# Editing a nanobody against HigB

The target is the endoribonuclease HigB, the toxin of a bacterial toxin-antitoxin pair. Its binding site combines an extended loop with neighboring helices.

Target sequence: MLRGAQHAMVRSMITSIRHRGLKQFFESGSKKGIQAGHENRLRLMLAALDTSTNIDDMDVPGYRLHPLKGKLNGRWSISVSGNWRLTFKFTDGNVQLLDYEDYH

Starting nanobody (VHH): QLQLVESGGGLVQAGGSLRLSCTASGRSGAMGWFRQGPGKEREFVARINVFLGIIYYADSVKGRFTISRDNAKNTLYLQMNSLKSEDTAVYYCAASSRFRESEDFDFASWGKGTRVTVSS

Structure prediction before any mutation:
């Protein structure tokens, strides 16, 4: 009940995270499930995602923001480091199904 | 569920300031303030991600309100400056569940509210 109303009232928010380690990092600060050396960059990227009001807010130098195609249509990608990416859907000002992936 | 108790509400003249406090019975990963004005739906005011320090404000309060937290006291604050009559509302403290493998981030715990009245 309140969740649905909050969702409609609160925008510019990460509302779901698929990657378990990233979820634990976001919710508790635990670094156990993220790559060594990614902590500071992920903090900045999560802050940008959790405060973005439109997708263009994520067009930051070095993020290499781009839409994904095919069956991943509707998702976006930003570069963490090397082959590592954050991917997500951006819907009505919210970041959904946020994932943390190694693109090999 | 966390117990959340708000305080600091009252009557204040337009242009004045108030500081709201919310004491939590335990730790939470995200806390925030919401408000419900007369005849209006409850609306978001501000939130803080306690562990990462991520803060976000509603456009209507940016530059006038400041959210902060005293981690040692498990207390969330809302410093409200340059108050307007439109800020008149019952203000609610809210907190999310943390340390769970939830699929959705959600504000699950709520206080009973503290009333703020801004007179012109």
């Amino acid at each position: 009940m309140l969740r649905g109303a909050q969702h409609a009232m609160v925008r510019s928010m990460i509302t779901s995270i698929r990657h378990r380690g990233l979820k634990q990092f976001f919710e508790s600060g635990s670094k156990k499930g993220i790559q060594a050396g990614h902590e500071n960059r992920l903090r900045l990227m999560l802050a940008a995602l959790d405060t973005s009001t439109n997708i263009d807010d994520m067009d930051v130098p070095g993020y290499r923001l781009h839409p994904l195609k095919g069956k991943l249509n509707g998702r976006w990608s930003i570069s963490v480091s090397g082959n590592w990416r954050l991917t997500f859907k951006f819907t009505d000002g919210n970041v959904q199904l946020l994932d943390y992936e190694d693109y090999h | 569920q966390l117990q959340l108790v708000e305080s600091g509400g009252g009557l204040v003249q337009a242009g004045g300031s108030l500081r709201l406090s919310c004491t939590a019975s335990g730790r939470s990963g995200a806390m925030g303030w919401f408000r419900q004005g007369p005849g209006k739906e409850r609306e978001f005011v501000a939130r803080i991600n306690v562990f990462l320090g991520i803060i976000y404000y509603a456009d209507s309060v940016k530059g006038r309100f400041t959210i902060s937290r005293d981690n040692a006291k498990n207390t969330l604050y809302l410093q409200m400056n340059s108050l307007k009559s439109e800020d008149t509302a019952v203000y609610y403290c809210a907190a999310s569940s943390r340390f769970r493998e939830s699929e959705d981030f959600d504000f699950a715990s709520w206080g009973k509210g503290t009333r703020v009245t801004v007179s012109s």

All structures here are predicted, and all outcomes are computed from them rather than measured. Numbering runs sequentially along each chain, without an antibody scheme. Every edit is in the binder.

## Arg100Lys + Asp106Glu

Arg100 only grazes target Lys23, as Asp106 does target Gln6. The pair of edits is predicted to be beneficial and becomes the running best. Lys100 makes a backbone hydrogen bond with Lys23, Glu106 stays peripheral, and binder Arg42 loses contact with target Met9. The new bond may help, but neither edit is isolated.

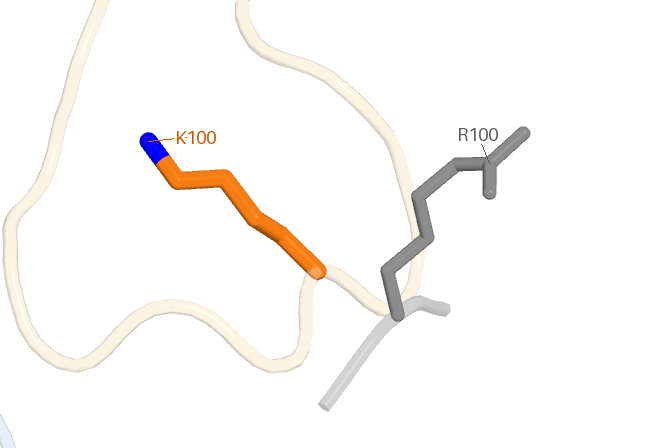
Arg100Lys, with the old side chain gray and the new one orange; target residues, blue in close-ups, are too distant to appear here. Only one of the repeated predictions is pictured each time, with dashes for its possible hydrogen bonds; some don't hold up in repeat predictions, and the text doesn't count them.

## Asp104Glu + Phe105Ser

Asp104 lightly contacts target Thr15, while Phe105 rests against target Met13 and Thr15 and shares a backbone-to-backbone hydrogen bond with the latter. Predicted binding is greatly reduced, and the variant is dropped. It cannot be placed reliably on the target. Losing the ring is a plausible cause, although Glu104 may contribute.

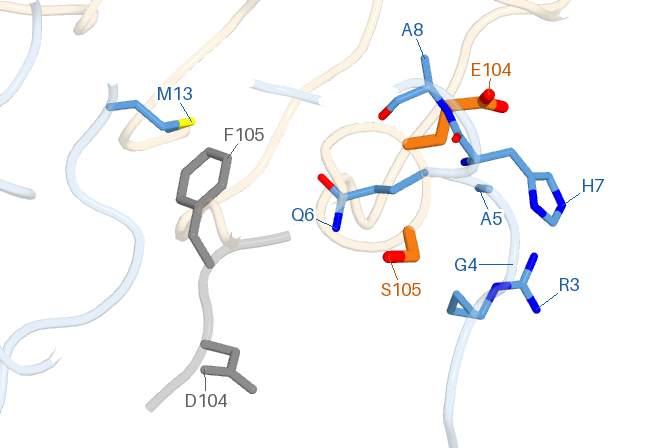
Asp104Glu + Phe105Ser laid onto the earlier design's pose, with target Arg3 through Ala8 and Met13.

## Asn49Ser

Asn49 hydrogen-bonds to the backbone of target Phe26. The serine variant ranks far worse and is set aside. Its pose is uncertain, but the shorter side chain probably cannot reach the same backbone partner.

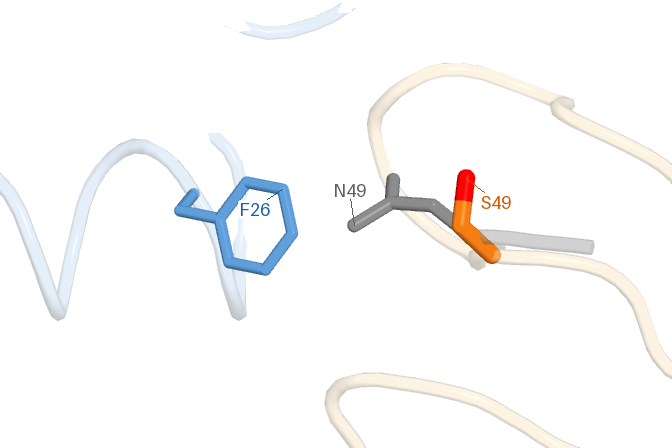
Asn49Ser beside target Phe26.

## Arg47Ser + Tyr56Val

Arg47 hydrogen-bonds to the backbone of target Ser12 and Asp50, forms a salt bridge with Asp50 and touches target Met13. Tyr56 hydrogen-bonds to Ser12 and lies against it and target Thr51. The predicted effect is strongly negative, so both originals stay. No dependable complex emerges. Two small side chains presumably cannot bridge the target's loop and helix, though each edit's share is unknown.

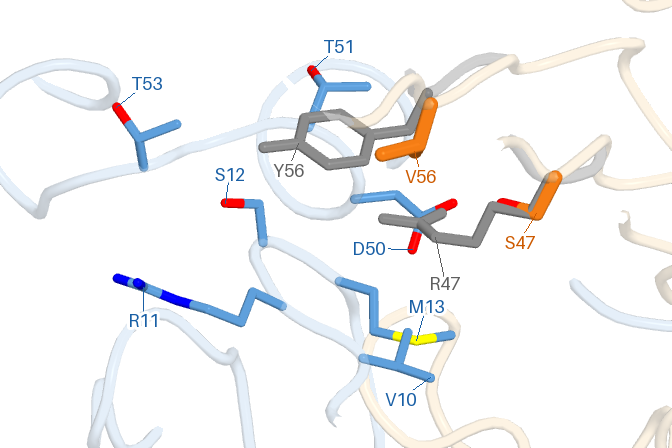
Arg47Ser + Tyr56Val laid onto the earlier design's pose, with target residues including Ser12, Met13, Asp50 and Thr51.

## Phe107Asn

Phe107 makes a backbone hydrogen bond with target Gln6. With asparagine, the nanobody is predicted to bind far worse, and the edit is discarded. The binding mode is unresolved. Since asparagine retains the backbone groups, the loss suggests that the ring's bulk or hydrophobicity matters.

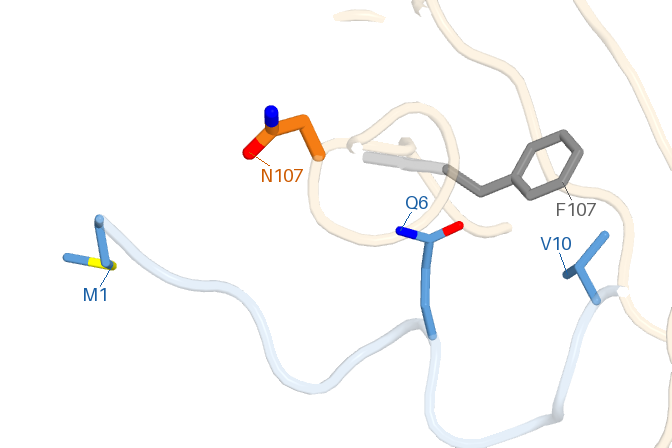
Phe107Asn laid onto the earlier design's pose, with target Met1, Gln6 and Val10.

## Phe51Asp + Ser102Arg

Phe51 lies over target Glu27 and Ser28, and Ser102 brushes target Lys23. This variant ranks worse and is not kept. Its placement is unreliable. Aspartate could be repelled by Glu27, and arginine by Lys23, but the effects cannot be separated here.

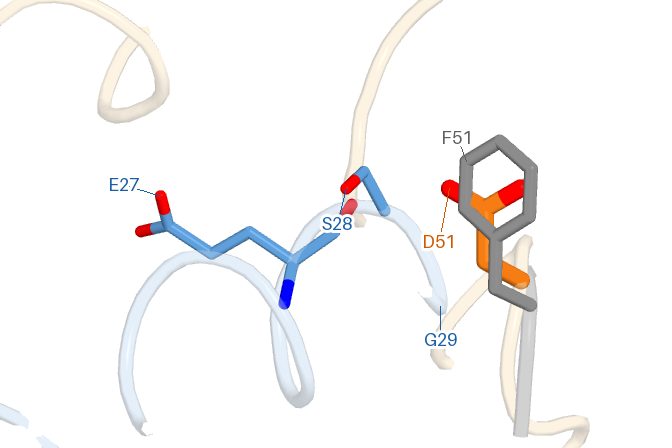
Phe51Asp near target Glu27, Ser28 and Gly29.

## Phe107Trp

Phe107 still has its backbone hydrogen bond with target Gln6. Predicted binding is greatly improved by tryptophan, which joins the running best. Trp107 bonds instead to the backbone of target Met9, and binder Phe34 and Arg42 gain contact with that methionine. Binder Arg47 loses its salt bridge to target Asp50. The indole keeps the aromatic bulk that asparagine lacks and adds a hydrogen-bond donor, which may settle the binder around Met9.

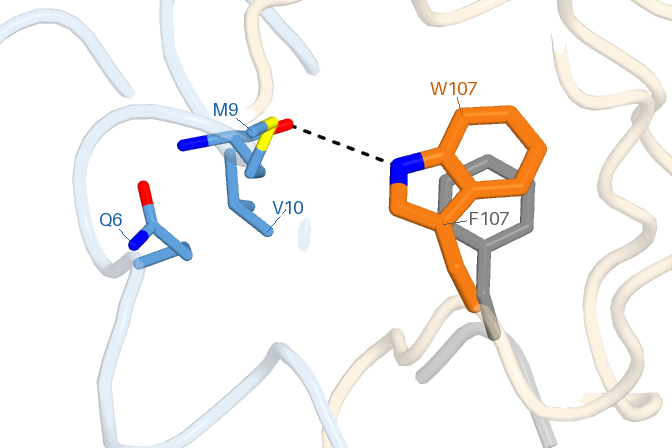
Phe107Trp with target Gln6, Met9 and Val10.

## Phe51Asp

Phe51, which covers target Glu27 and Ser28, now changes alone. The edit is predicted to be strongly deleterious and is rejected. Asp51 retains only the Ser28 contact, the pose shifts, and binder Tyr56 loses its hydrogen bond to target Ser12. Lost surface and a negative charge near Glu27 are both plausible causes.

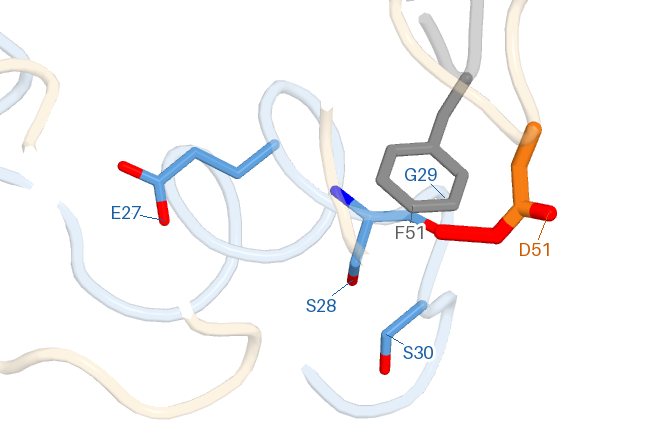
Phe51Asp with target Glu27 through Ser30.

## Phe51Leu

The same ring over target Glu27 and Ser28 gives way to an aliphatic side chain. Leucine ranks far worse, so Phe51 remains. The variant finds no trustworthy pose. Because leucine is uncharged, repulsion cannot be the whole explanation at this position, and the broad, flat ring itself seems important.

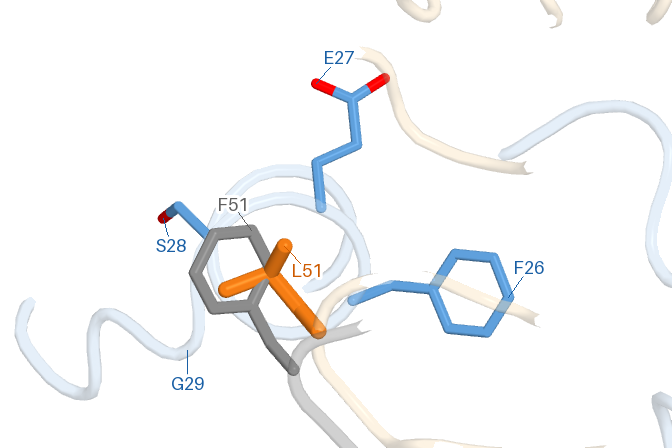
Phe51Leu with target Phe26 through Gly29.

## Gly29Lys

Binder Gly29 sits at the edge of contact with target Glu27. The predicted effect is strongly negative, and glycine is retained. Although lysine could in principle pair with glutamate, no well-defined complex results. There may be too little room for a long side chain.

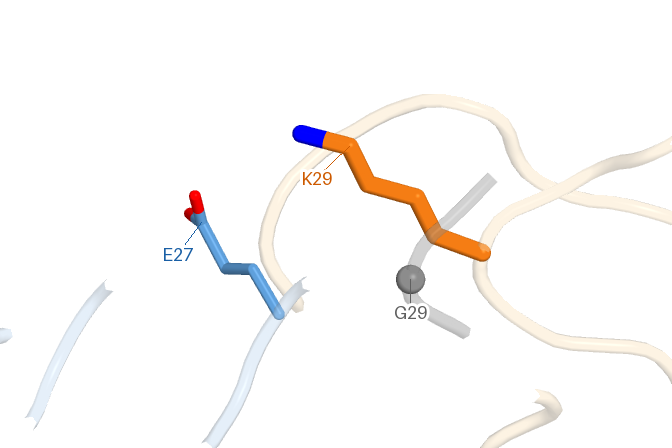
Gly29Lys near target Glu27.

## Ser97Thr

Ser97 has no consistent contact with the target. The variant is predicted to bind worse and is dropped. Thr97 also stays clear of the target. Binder Glu101 gains a salt bridge with target Arg20, while binder Trp107 trades its bond to target Met9 for a backbone bond with target Gln6. The added methyl may act indirectly by rearranging the binder's loop.

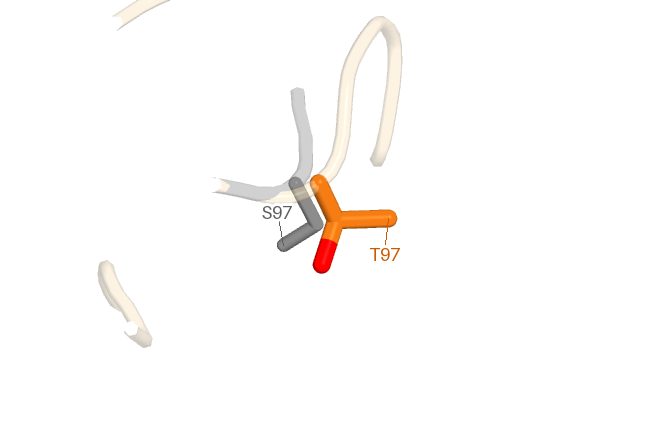
Ser97Thr, with no target residue near enough to draw.

## Phe105Ser

Phe105 nestles against target Val10, Met13 and Thr15, and its backbone pairs with that of Thr15. Serine alone greatly reduces predicted binding and is not adopted. The complex cannot be modelled with confidence. The ring likely anchors this segment and holds the backbones in register.

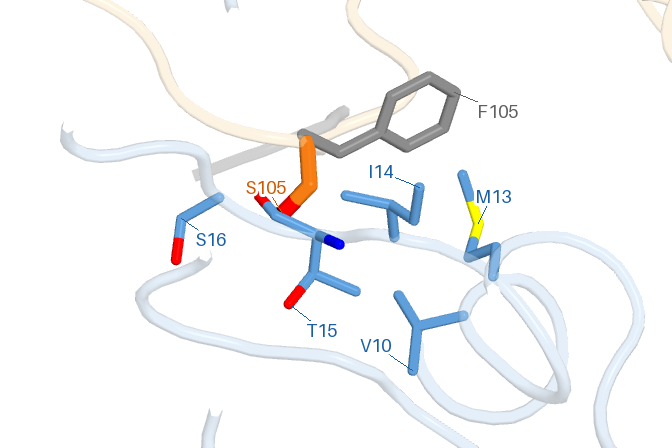
Phe105Ser with target Val10 and Met13 through Ser16.

## Phe99Ile

Phe99 contacts target Thr15, Ser16, Ile17, Lys23 and Glu27. Isoleucine ranks worse, leaving the running best as it is. Ile99 exchanges Thr15 for target Phe26 and adds a backbone hydrogen bond with Glu27, while binder Lys100 pairs its backbone with that of Ile17. These contacts do not readily explain the decline.

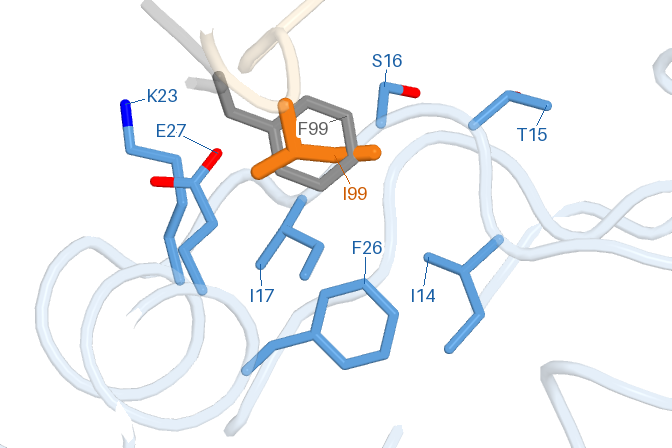
Phe99Ile among target Ile14 through Ile17, Lys23, Phe26 and Glu27.

## Leu52Phe

Leu52 sits against target Phe26 and Arg43. The edit is predicted to be strongly deleterious, so leucine stays. Phe52 additionally reaches target Phe25 and Leu46, but binder Asn49 loses its bond to Phe26, and binder Phe34 and Arg42 part from target Met9. The larger ring seems to gain local contact at the expense of the wider fit.

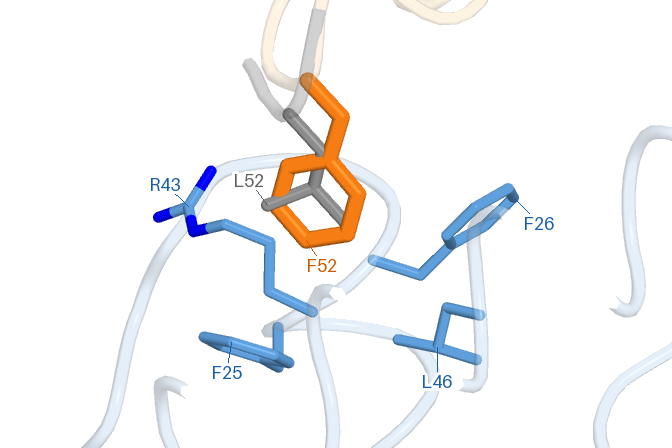
Leu52Phe with target Phe25, Phe26, Arg43 and Leu46.

## Arg98Pro

Arg98 makes only marginal contact with target Glu27. The predicted effect is positive, and proline is carried forward. Pro98 has no persistent target partner, so contacts do not account for the gain. Proline restricts backbone motion and may steady the loop in a useful shape.

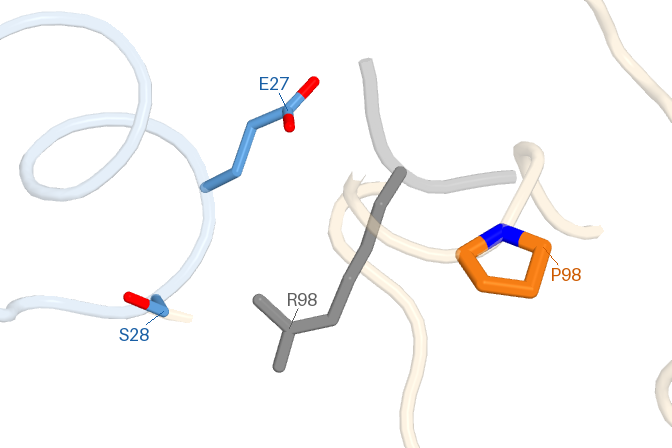
Arg98Pro near target Glu27 and Ser28.

## Phe51Asp in the Pro98 background

In the updated running best, Phe51 still leans on target Glu27 and Ser28. Predicted binding is reduced with aspartate, and the ring is kept. Asp51 again touches only Ser28, supporting the idea that coverage of Glu27 matters.

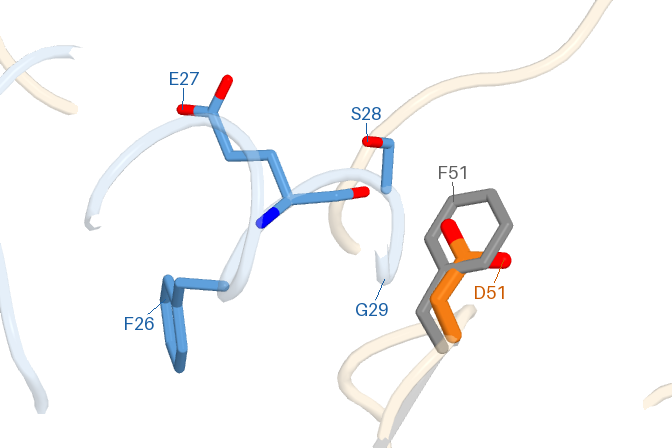
Phe51Asp with target Phe26 through Gly29.

## Gly29Ala

Binder Gly29 just skims target Glu27. Alanine is predicted to be neutral and is not carried forward. Ala29 makes fuller contact with Glu27 without evident benefit. Taken with the lysine variant, this suggests room for a small side chain only.

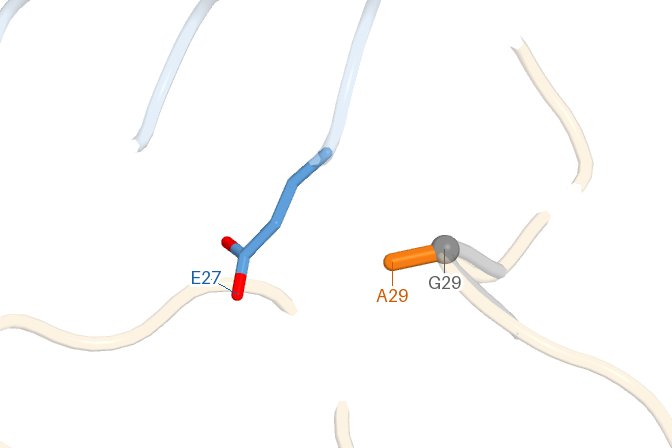
Gly29Ala beside target Glu27.

## Final design

The overall best carries Arg98Pro + Arg100Lys + Asp106Glu + Phe107Trp. It is predicted to bind far better than the start, and its interface is modelled with confidence.

Final sequence: QLQLVESGGGLVQAGGSLRLSCTASGRSGAMGWFRQGPGKEREFVARINVFLGIIYYADSVKGRFTISRDNAKNTLYLQMNSLKSEDTAVYYCAASSPFKESEDFEWASWGKGTRVTVSS

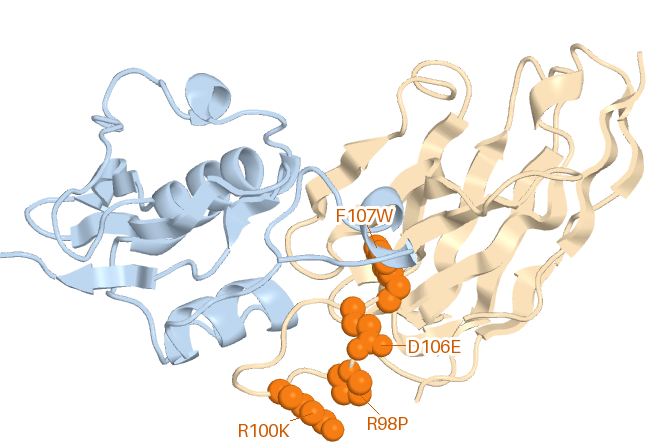
The final complex, with the target pale blue, the binder pale orange and side chains that differ from the start as orange spheres.

## What HigB wants from a binder

Along the target stretch from Met9 to Thr15, the predictions favor aromatic side chains combined with hydrogen bonds to backbone. Binder Trp107 bonds to Met9 and surrounds it together with binder Phe34, Arg42 and Trp110. Binder Phe105 covers target Val10, Met13 and Thr15. Binder Arg47 and Tyr56, tested only together, supply long, hydrogen-bonding side chains that link this loop to target Asp50 and Thr51.

Around target Phe26 and Glu27, the favored binder residues are an amide at 49, an aromatic ring at 51 and leucine rather than phenylalanine at 52. Binder Ile54 adds hydrophobic contact and Glu101 pairs with target Arg20, though neither is tested by an edit. In the binder's long loop, the predictions prefer Ser97, Pro98 and Phe99, along with Lys100 and Glu106 as a pair.

They disfavor removing the binder's rings at 51, 105 or 107, shortening Asn49 or the Arg47 and Tyr56 pair, and placing lysine at 29. Extra contacts alone do not ensure better predicted binding, especially when they cost an existing hydrogen bond to the target's backbone.